Mutations in a minibinder against a fungal beta/gamma crystallin domain protein

The starting design was a 76-residue minibinder that laid its helix and the edge of its sheet against a beta/gamma crystallin 'Greek key' domain-containing protein from leotiomyceta. All structures and binding outcomes were computational estimates, and none was measured.

Target: MQFTNIITASLLANLAMAAPAPIAAPEAVAEPAPLEARAQALIDVWKNSGFLDLKFTGSSNPGTCVNFPSNFNDIISSGKAKPGFRCTIWVDKACAGTGFSFNASPGASSLPSWINDKASSWKCVAA

Starting design: QSDYKEVLKFFDLVMDAIEDMIDQVLESEDPKKDIPFEGTLESPKTKNKATVRVERKGGKIYIYIDYNGFKIRIKL

Here is the predicted structure of the unmutated complex.
């Protein structure tokens, strides 16, 4: 809700100044930290059918439900699991409601109309 | 000139994703459970790529951002 303002201020303060933030810390970033992936990439989804245009790759622990970013709720038109996984997407957040599943190959180059441009959450399991 | 608009759109998408991922961590039923969420956005039109990870550790929220290779960690 108000996190956009907080995040924007924190990013600008940290990127531009590298100084202690005025709020009760964002802890000042003493140095750029390397991004350490703890979760593995499990899913690719695309804005357009046929695996085209804007791409989102989601990483998490297998079996964990994850919500898509809200700006993706209305645009996902294709998807693939990463190799070794099977993924399910759902219309509602928190993996609620009716889901649609796909694999790594061939994946889903198009989605059924009831979930095309409507997916809000995803979960992948080892397959 | 059209490229800069697409770059700005991509930045806005990343900012929105950060906010949504933070909200998901804050709304977790178990605030002590480590819940790392990571998403990578790629725009082939502008060749922009960003990875955002948000997690709760010990009741604190950490944000890790790799925006076109520029890496930042923020604690909220």
């Amino acid at each position: 809700m108000q996190f956009t303002n907080i995040i924007t201020a924190s990013l600008l303060a940290n990127l531009a100044m590298a100084a202690p933030a005025p709020i009760a810390a964002p802890e000042a970033v003493a140095e750029p930290a390397p991004l350490e992936a703890r979760a593995q990439a499990l899913i690719d989804v695309w804005k357009n059918s046929g695996f085209l245009d804007l791409k989102f790759t989601g990483s998490s622990n297998p079996g964990t439900c994850v919500n898509f970013p809200s700006n993706f709720n209305d645009i996902i038109s294709s998807g693939k699991a990463k190799p070794g996984f099977r993924c399910t997407i759902w219309v509602d957040k928190a993996c609620a409601g009716t889901g649609f599943s796909f694999n790594a190959s061939p994946g889903a180059s198009s989605l059924p109309s009831w979930i095309n441009d409507k997916a809000s959450s995803w979960k992948c399991v080892a397959a | 000139q059209s490229d800069y608009k697409e770059v700005l759109k991509f930045f806005d998408l990343v900012m929105d994703a950060i906010e949504d991922m933070i909200d998901q961590v804050l709304e977790s039923e178990d605030p002590k459970k480590d819940i790392p969420f990571e998403g990578t956005l790629e725009s082939p039109k502008t060749k922009n790529k960003a990875t955002v990870r948000v997690e709760r550790k010990g009741g604190k929220i950490y944000i890790y951002i790799d925006y076109n290779g520029f890496k930042i960690r923020i604690k909220l």

The binder's first strand paired with target Lys55, Thr57 and Ser59 through backbone hydrogen bonds, placing its Leu41 against target Phe56 and Phe72. Binder Lys45 formed a salt bridge with target Asp53. From the helix, Asp20 hydrogen-bonded to target Ser70 and Gln24 to target Asn67.

Glu38→Ile/Lys57→Val/Lys75→Gln improved predicted binding and became the working design. Binder Ile38 kept the backbone pairing with target Ser59, and its branched side chain may have favored the strand. Val57 made no lasting contact and Gln75 gave up a salt bridge to target Glu27, so the contacts did not explain the gain.

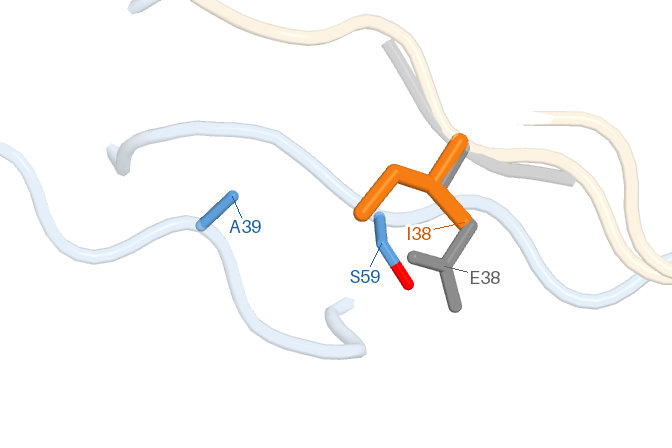
Glu38→Ile near target Ala39 and Ser59, with the old binder overlaid on the new pose (old side chain gray, new orange, target residues blue). Throughout, dashed lines are the polar contacts of just the one model drawn; the text follows the consensus of the predictions, so the two can differ.

Leu13→Met/Met15→Phe/Ile38→Asp/Leu41→Ser sharply reduced predicted binding, and no reliable complex was modelled. Serine removed the binder's hydrophobic cover over target Phe56 and Phe72, and aspartate is a poor strand former; either could have contributed.

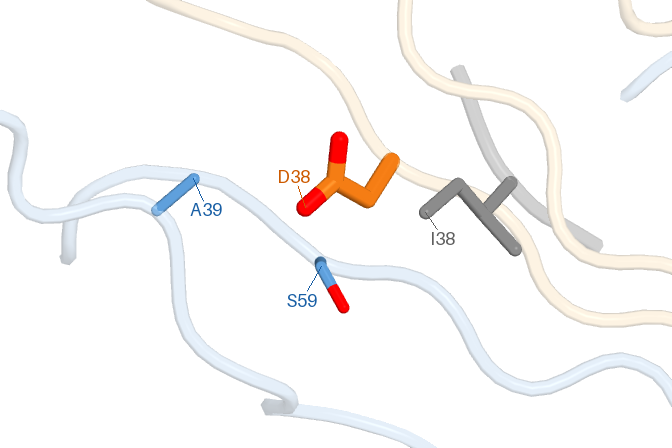
Ile38→Asp near target Ala39 and Ser59.

Leu13→Tyr/Ala17→Lys/Glu19→Lys/Gln24→Glu was predicted to destabilize the complex severely, leaving its arrangement uncertain. The mutant put a charge where binder Ala17 had met nonpolar target Pro69, and removed the amide of Gln24, the likely hydrogen-bond donor to the target Asn67 backbone.

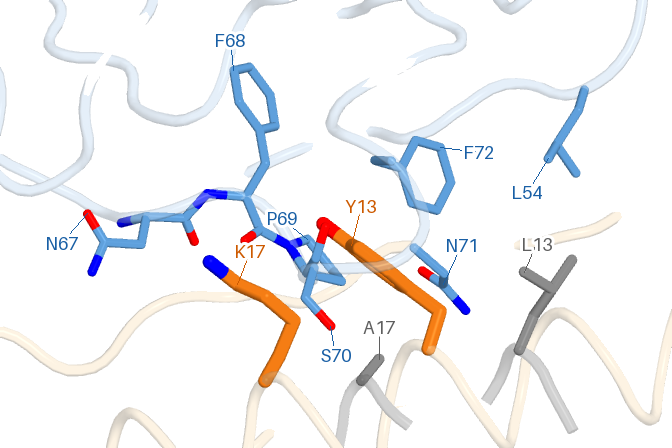
Leu13→Tyr and Ala17→Lys overlaid on the earlier pose, near target Leu54, Pro69, Asn71 and Phe72.

With Phe37→Thr/Thr40→Val, predicted binding was reduced. Binder Val40 kept the backbone pairing with target Thr57 and added side-chain contact, but Thr37 only grazed target Val66, and binder Leu41 lost target Phe72. The smaller residue at 37 may have seated the strand less well.

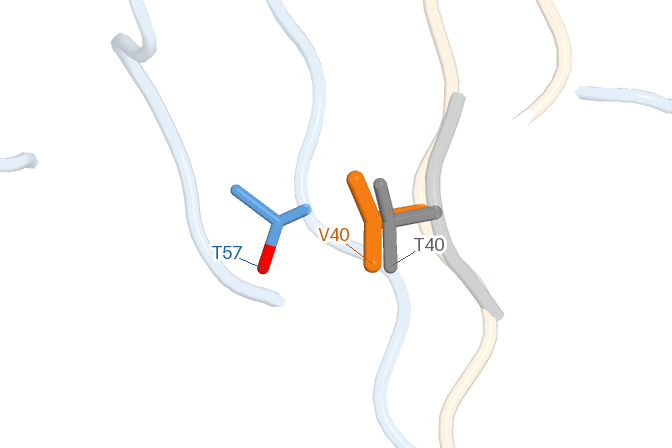
Thr40→Val beside target Thr57.

Phe11→Leu/Glu19→Met/Gln24→Leu greatly reduced predicted binding and gave no dependable placement. Of the replaced binder residues, only Gln24 had steadily contacted the target, making its hydrogen bond to target Asn67, which leucine cannot supply, a plausible loss.

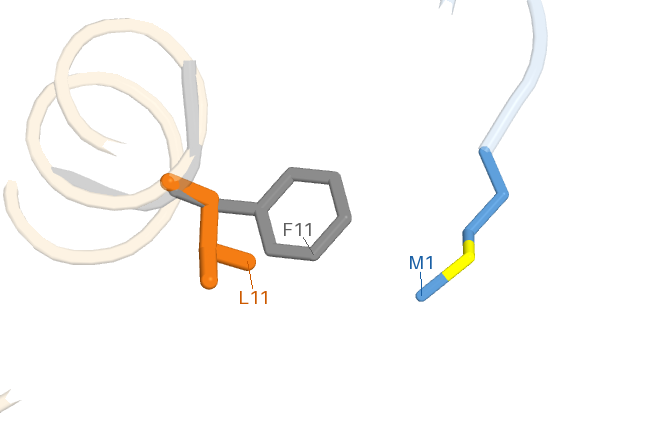
Phe11→Leu overlaid on the earlier pose, near target Met1.

Pro44→Leu/Ile61→Tyr/Tyr62→Trp/Leu76→Phe was predicted to destabilize the complex. The binder moved, Leu44 lost proline's contact with target Asp53, and binder Glu42 no longer rested against target Lys55. The new aromatic residues found no lasting partner on the target.

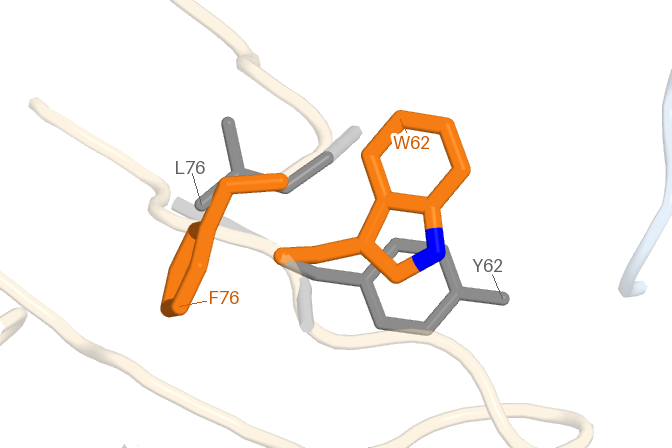
Leu76→Phe and Tyr62→Trp, with the old binder overlaid on the new pose and no target residue close enough to draw.

Predicted binding fell steeply with Asp16→Leu/Pro36→Asn/Ile38→Val/Glu42→Arg, and the binder could not be placed reliably. Arginine at binder position 42 would have faced the like charge of target Lys55, although the other mutations also altered residues that touched the target.

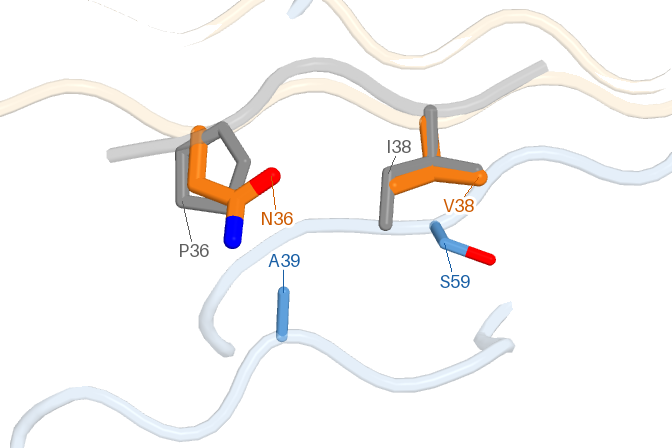
Ile38→Val and Pro36→Asn overlaid on the earlier pose, near target Ala39 and Ser59.

Asp16→Pro/Ala17→Gly/Gln24→Arg/Tyr62→Met was strongly destabilizing in the prediction and yielded no trustworthy complex. Adjacent proline and glycine probably disrupted the binder helix where it met target Asn71 and Pro69, and Gln24 was again replaced.

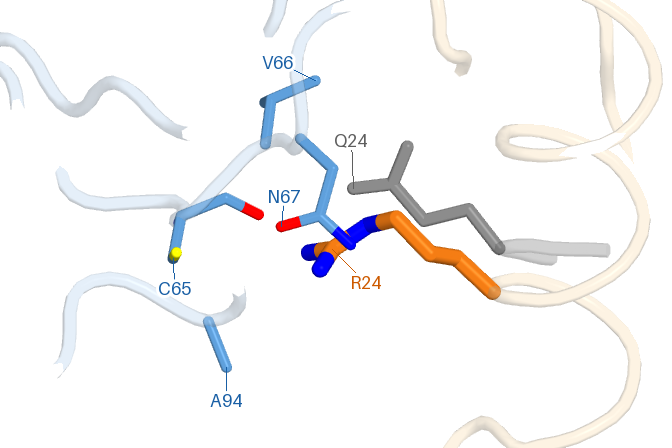
Gln24→Arg overlaid on the earlier pose, near target Cys65, Val66 and Asn67.

Phe11→Tyr/Lys32→Glu/Arg73→Ser/Ile74→Lys was predicted to stabilize the complex and became the working design. The binder settled differently, with the Tyr11 hydroxyl hydrogen-bonding to the target Leu12 backbone and its ring meeting target Ala16. Binder Lys74 lay against target Leu11 and formed a salt bridge with target Glu27. Neither replaced residue had made steady contact, so both may have helped.

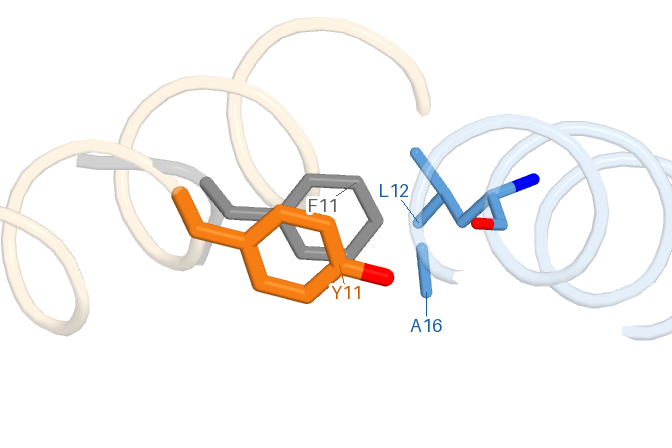
Phe11→Tyr near target Leu12 and Ala16, with the old binder overlaid on the new pose.

Asp16→Glu/Asp20→Trp/Lys45→Gln reduced predicted binding drastically, with no credible docking. Binder Asp16 had hydrogen-bonded to target Asn71, Asp20 to the backbone and side chain of target Ser70, and Lys45 had paired with target Asp53. Bulky tryptophan and neutral glutamine were unlikely to preserve the latter interactions.

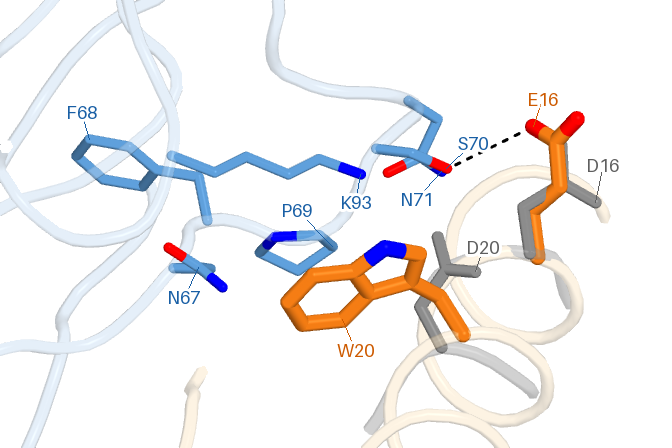
Asp20→Trp and Asp16→Glu near target Pro69, Ser70 and Asn71.

Predicted binding improved with Asp16→Ile/Ser28→Met/Pro36→Glu/Ile72→Glu, which was carried forward. Binder Glu36 gained a hydrogen bond to the target Ala39 backbone, and neighboring Phe37 reached target Ser60. Ile16 still touched target Asn71, without a hydrogen bond. The binder lost its contact with target Leu15 at position 72 and the salt bridge from Lys74, suggesting that both were dispensable.

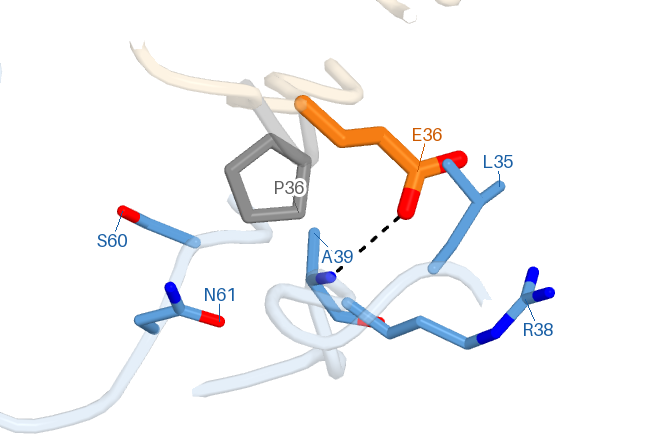
Pro36→Glu near target Leu35, Arg38 and Ala39.

Leu13→Met/Ala17→Met was predicted to stabilize the complex and became the working design. Binder Met13 extended leucine's contact with target Leu54 to Asn71 and Phe72, while Met17 kept target Pro69 and also reached Phe56. These long, flexible side chains probably filled the hydrophobic patch more completely. The earlier loss in a mutant containing Met13 therefore likely arose from its accompanying mutations.

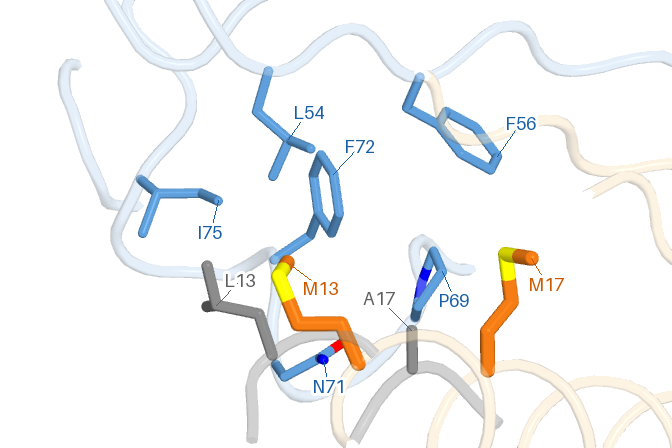
Leu13→Met and Ala17→Met near target Leu54, Phe56, Pro69 and Phe72.

Asp12→Ser/Met13→Arg/Phe70→Tyr/Glu72→Pro left predicted binding essentially unchanged and was not kept. In a repositioned binder, Arg13 lost target Phe72 but still lay against target Leu54 and Asn71, hydrogen-bonding to the latter's backbone. That bond may have offset the lost packing.

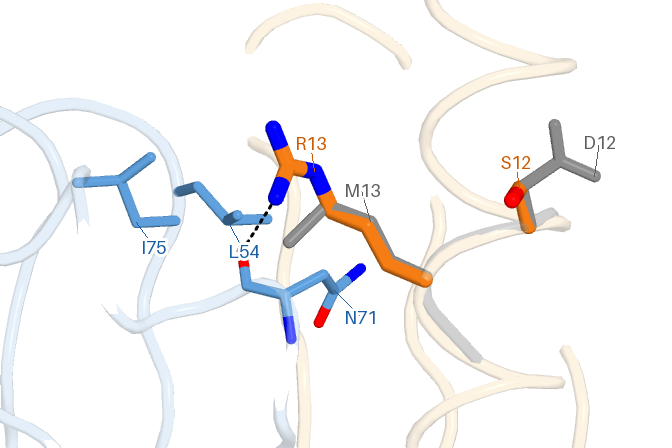
Met13→Arg and Asp12→Ser near target Leu54 and Asn71, with the old binder overlaid on the new pose.

Leu8→Arg/Gln24→Ile/Ser73→Glu reduced predicted binding. Binder Ile24 touched target Asn67 but lost the hydrogen bond to its backbone and the contact with target Val66. Binder positions 8 and 73 had no lasting contact before or after, which pointed to Gln24 without isolating it.

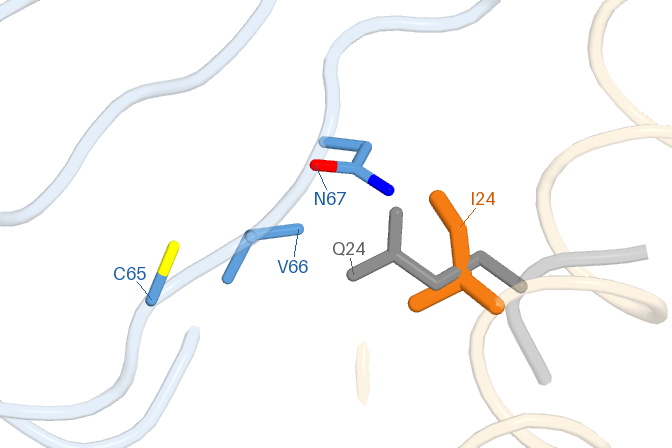
Gln24→Ile near target Cys65, Val66 and Asn67.

Predicted binding was about the same with Leu26→Arg/Pro44→Glu/Lys47→Gly, so the working design stood. Binder Glu44 only brushed target Asp53, and positions 26 and 47 stayed off the interface. New contacts from binder Ile38 to target Ala39 and binder Tyr64 to target Val29 may have compensated.

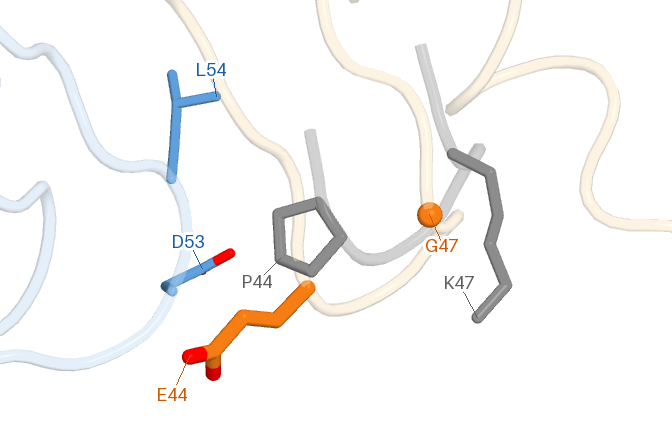
Pro44→Glu and Lys47→Gly near target Asp53 and Leu54.

Phe10→Trp/Gln24→Glu/Glu36→Ala/Glu42→Asp was predicted to destabilize the complex markedly. The binder shifted, Trp10 scarcely reached target Leu54, and Glu24 and Ala36 lost the hydrogen bonds to the backbones of target Asn67 and Ala39. The shorter Asp42 kept the strand pairing but no longer lay along target Lys55. The losses probably added up.

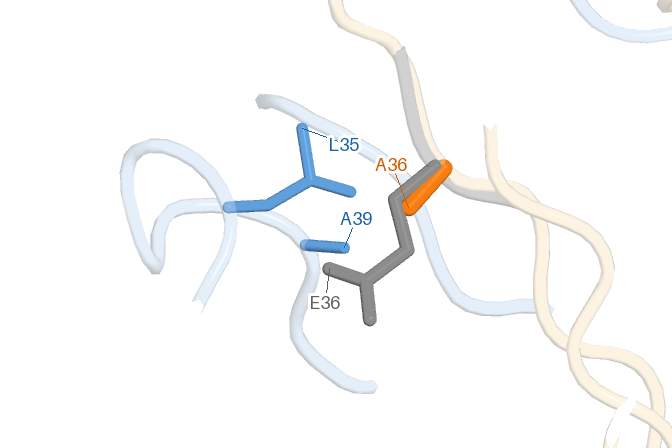
Glu36→Ala near target Leu35 and Ala39, with the old binder overlaid on the new pose.

Lys5→Glu/Ile16→Asn/Phe37→Leu/Pro44→Glu made little difference to predicted binding and was set aside. Binder Asn16 added hydrogen bonds to target Ser70 and the Asn71 backbone, while Leu37 kept target Val66 but lost Ser60 and Thr64, and Glu44 again only skimmed target Asp53. Gains and losses appeared to balance.

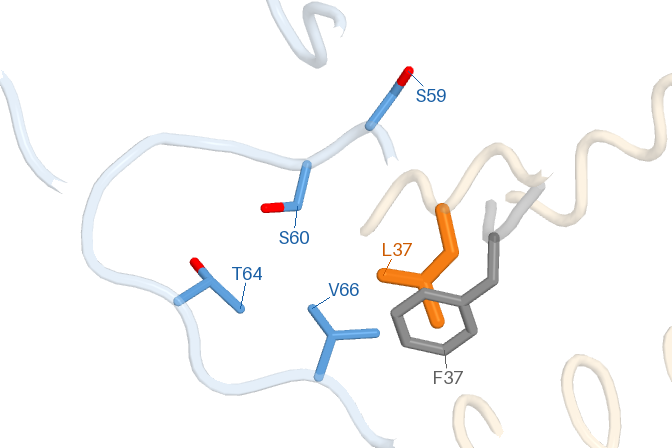
Phe37→Leu near target Ser60, Thr64 and Val66.

Gln24→Leu/Phe37→Asn/Pro44→His greatly reduced predicted binding. The binder was displaced, Leu24 lost the hydrogen bond to target Asn67, and both it and polar Asn37 made only glancing contact with target Val66. His44 left target Asp53, and binder Lys45 lost its salt bridge there, so the interface seemed to loosen at both ends.

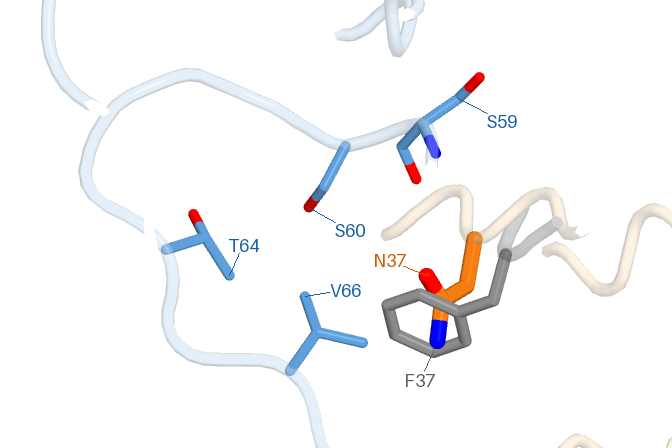
Phe37→Asn near target Ser59, Ser60, Thr64 and Val66.

The best design was the mutant that added Leu13→Met/Ala17→Met to the mutations already carried forward. Its interface was modelled with confidence, and its predicted binding was greatly improved over the start.

Final design: QSDYKEVLKFYDMVMIMIEDMIDQVLEMEDPEKDIEFIGTLESPKTKNKATVRVERVGGKIYIYIDYNGFKESKQL

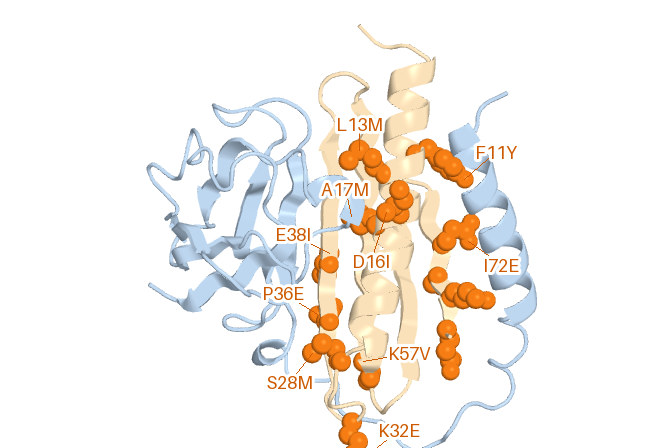
The final complex, with the target pale blue, the binder pale orange and side chains that differ from the start as orange spheres.

The predictions favored a binder strand paired through Ile38, Thr40 and Glu42 with target Ser59, Thr57 and Lys55, beside nonpolar cover for target Leu54, Phe56, Pro69 and Phe72 from binder Phe10, Met13, Met17 and Leu41. A sizeable hydrophobic residue at binder position 37, phenylalanine or leucine, suited target Val66. The favored polar anchors were binder Asp20 at target Ser70, Gln24 at the target Asn67 backbone, Glu36 at the target Ala39 backbone and Lys45 at target Asp53. Within combined mutants, binder position 13 tolerated arginine, 16 asparagine and 44 glutamate.

The predictions argued most consistently against replacing binder Gln24, since every mutant that did so fared worse. They also disfavored small polar residues at binder positions 37 and 41, helix breakers at 16 and 17, bulk at 20 and a positive charge at 42, although each was seen only alongside other mutations.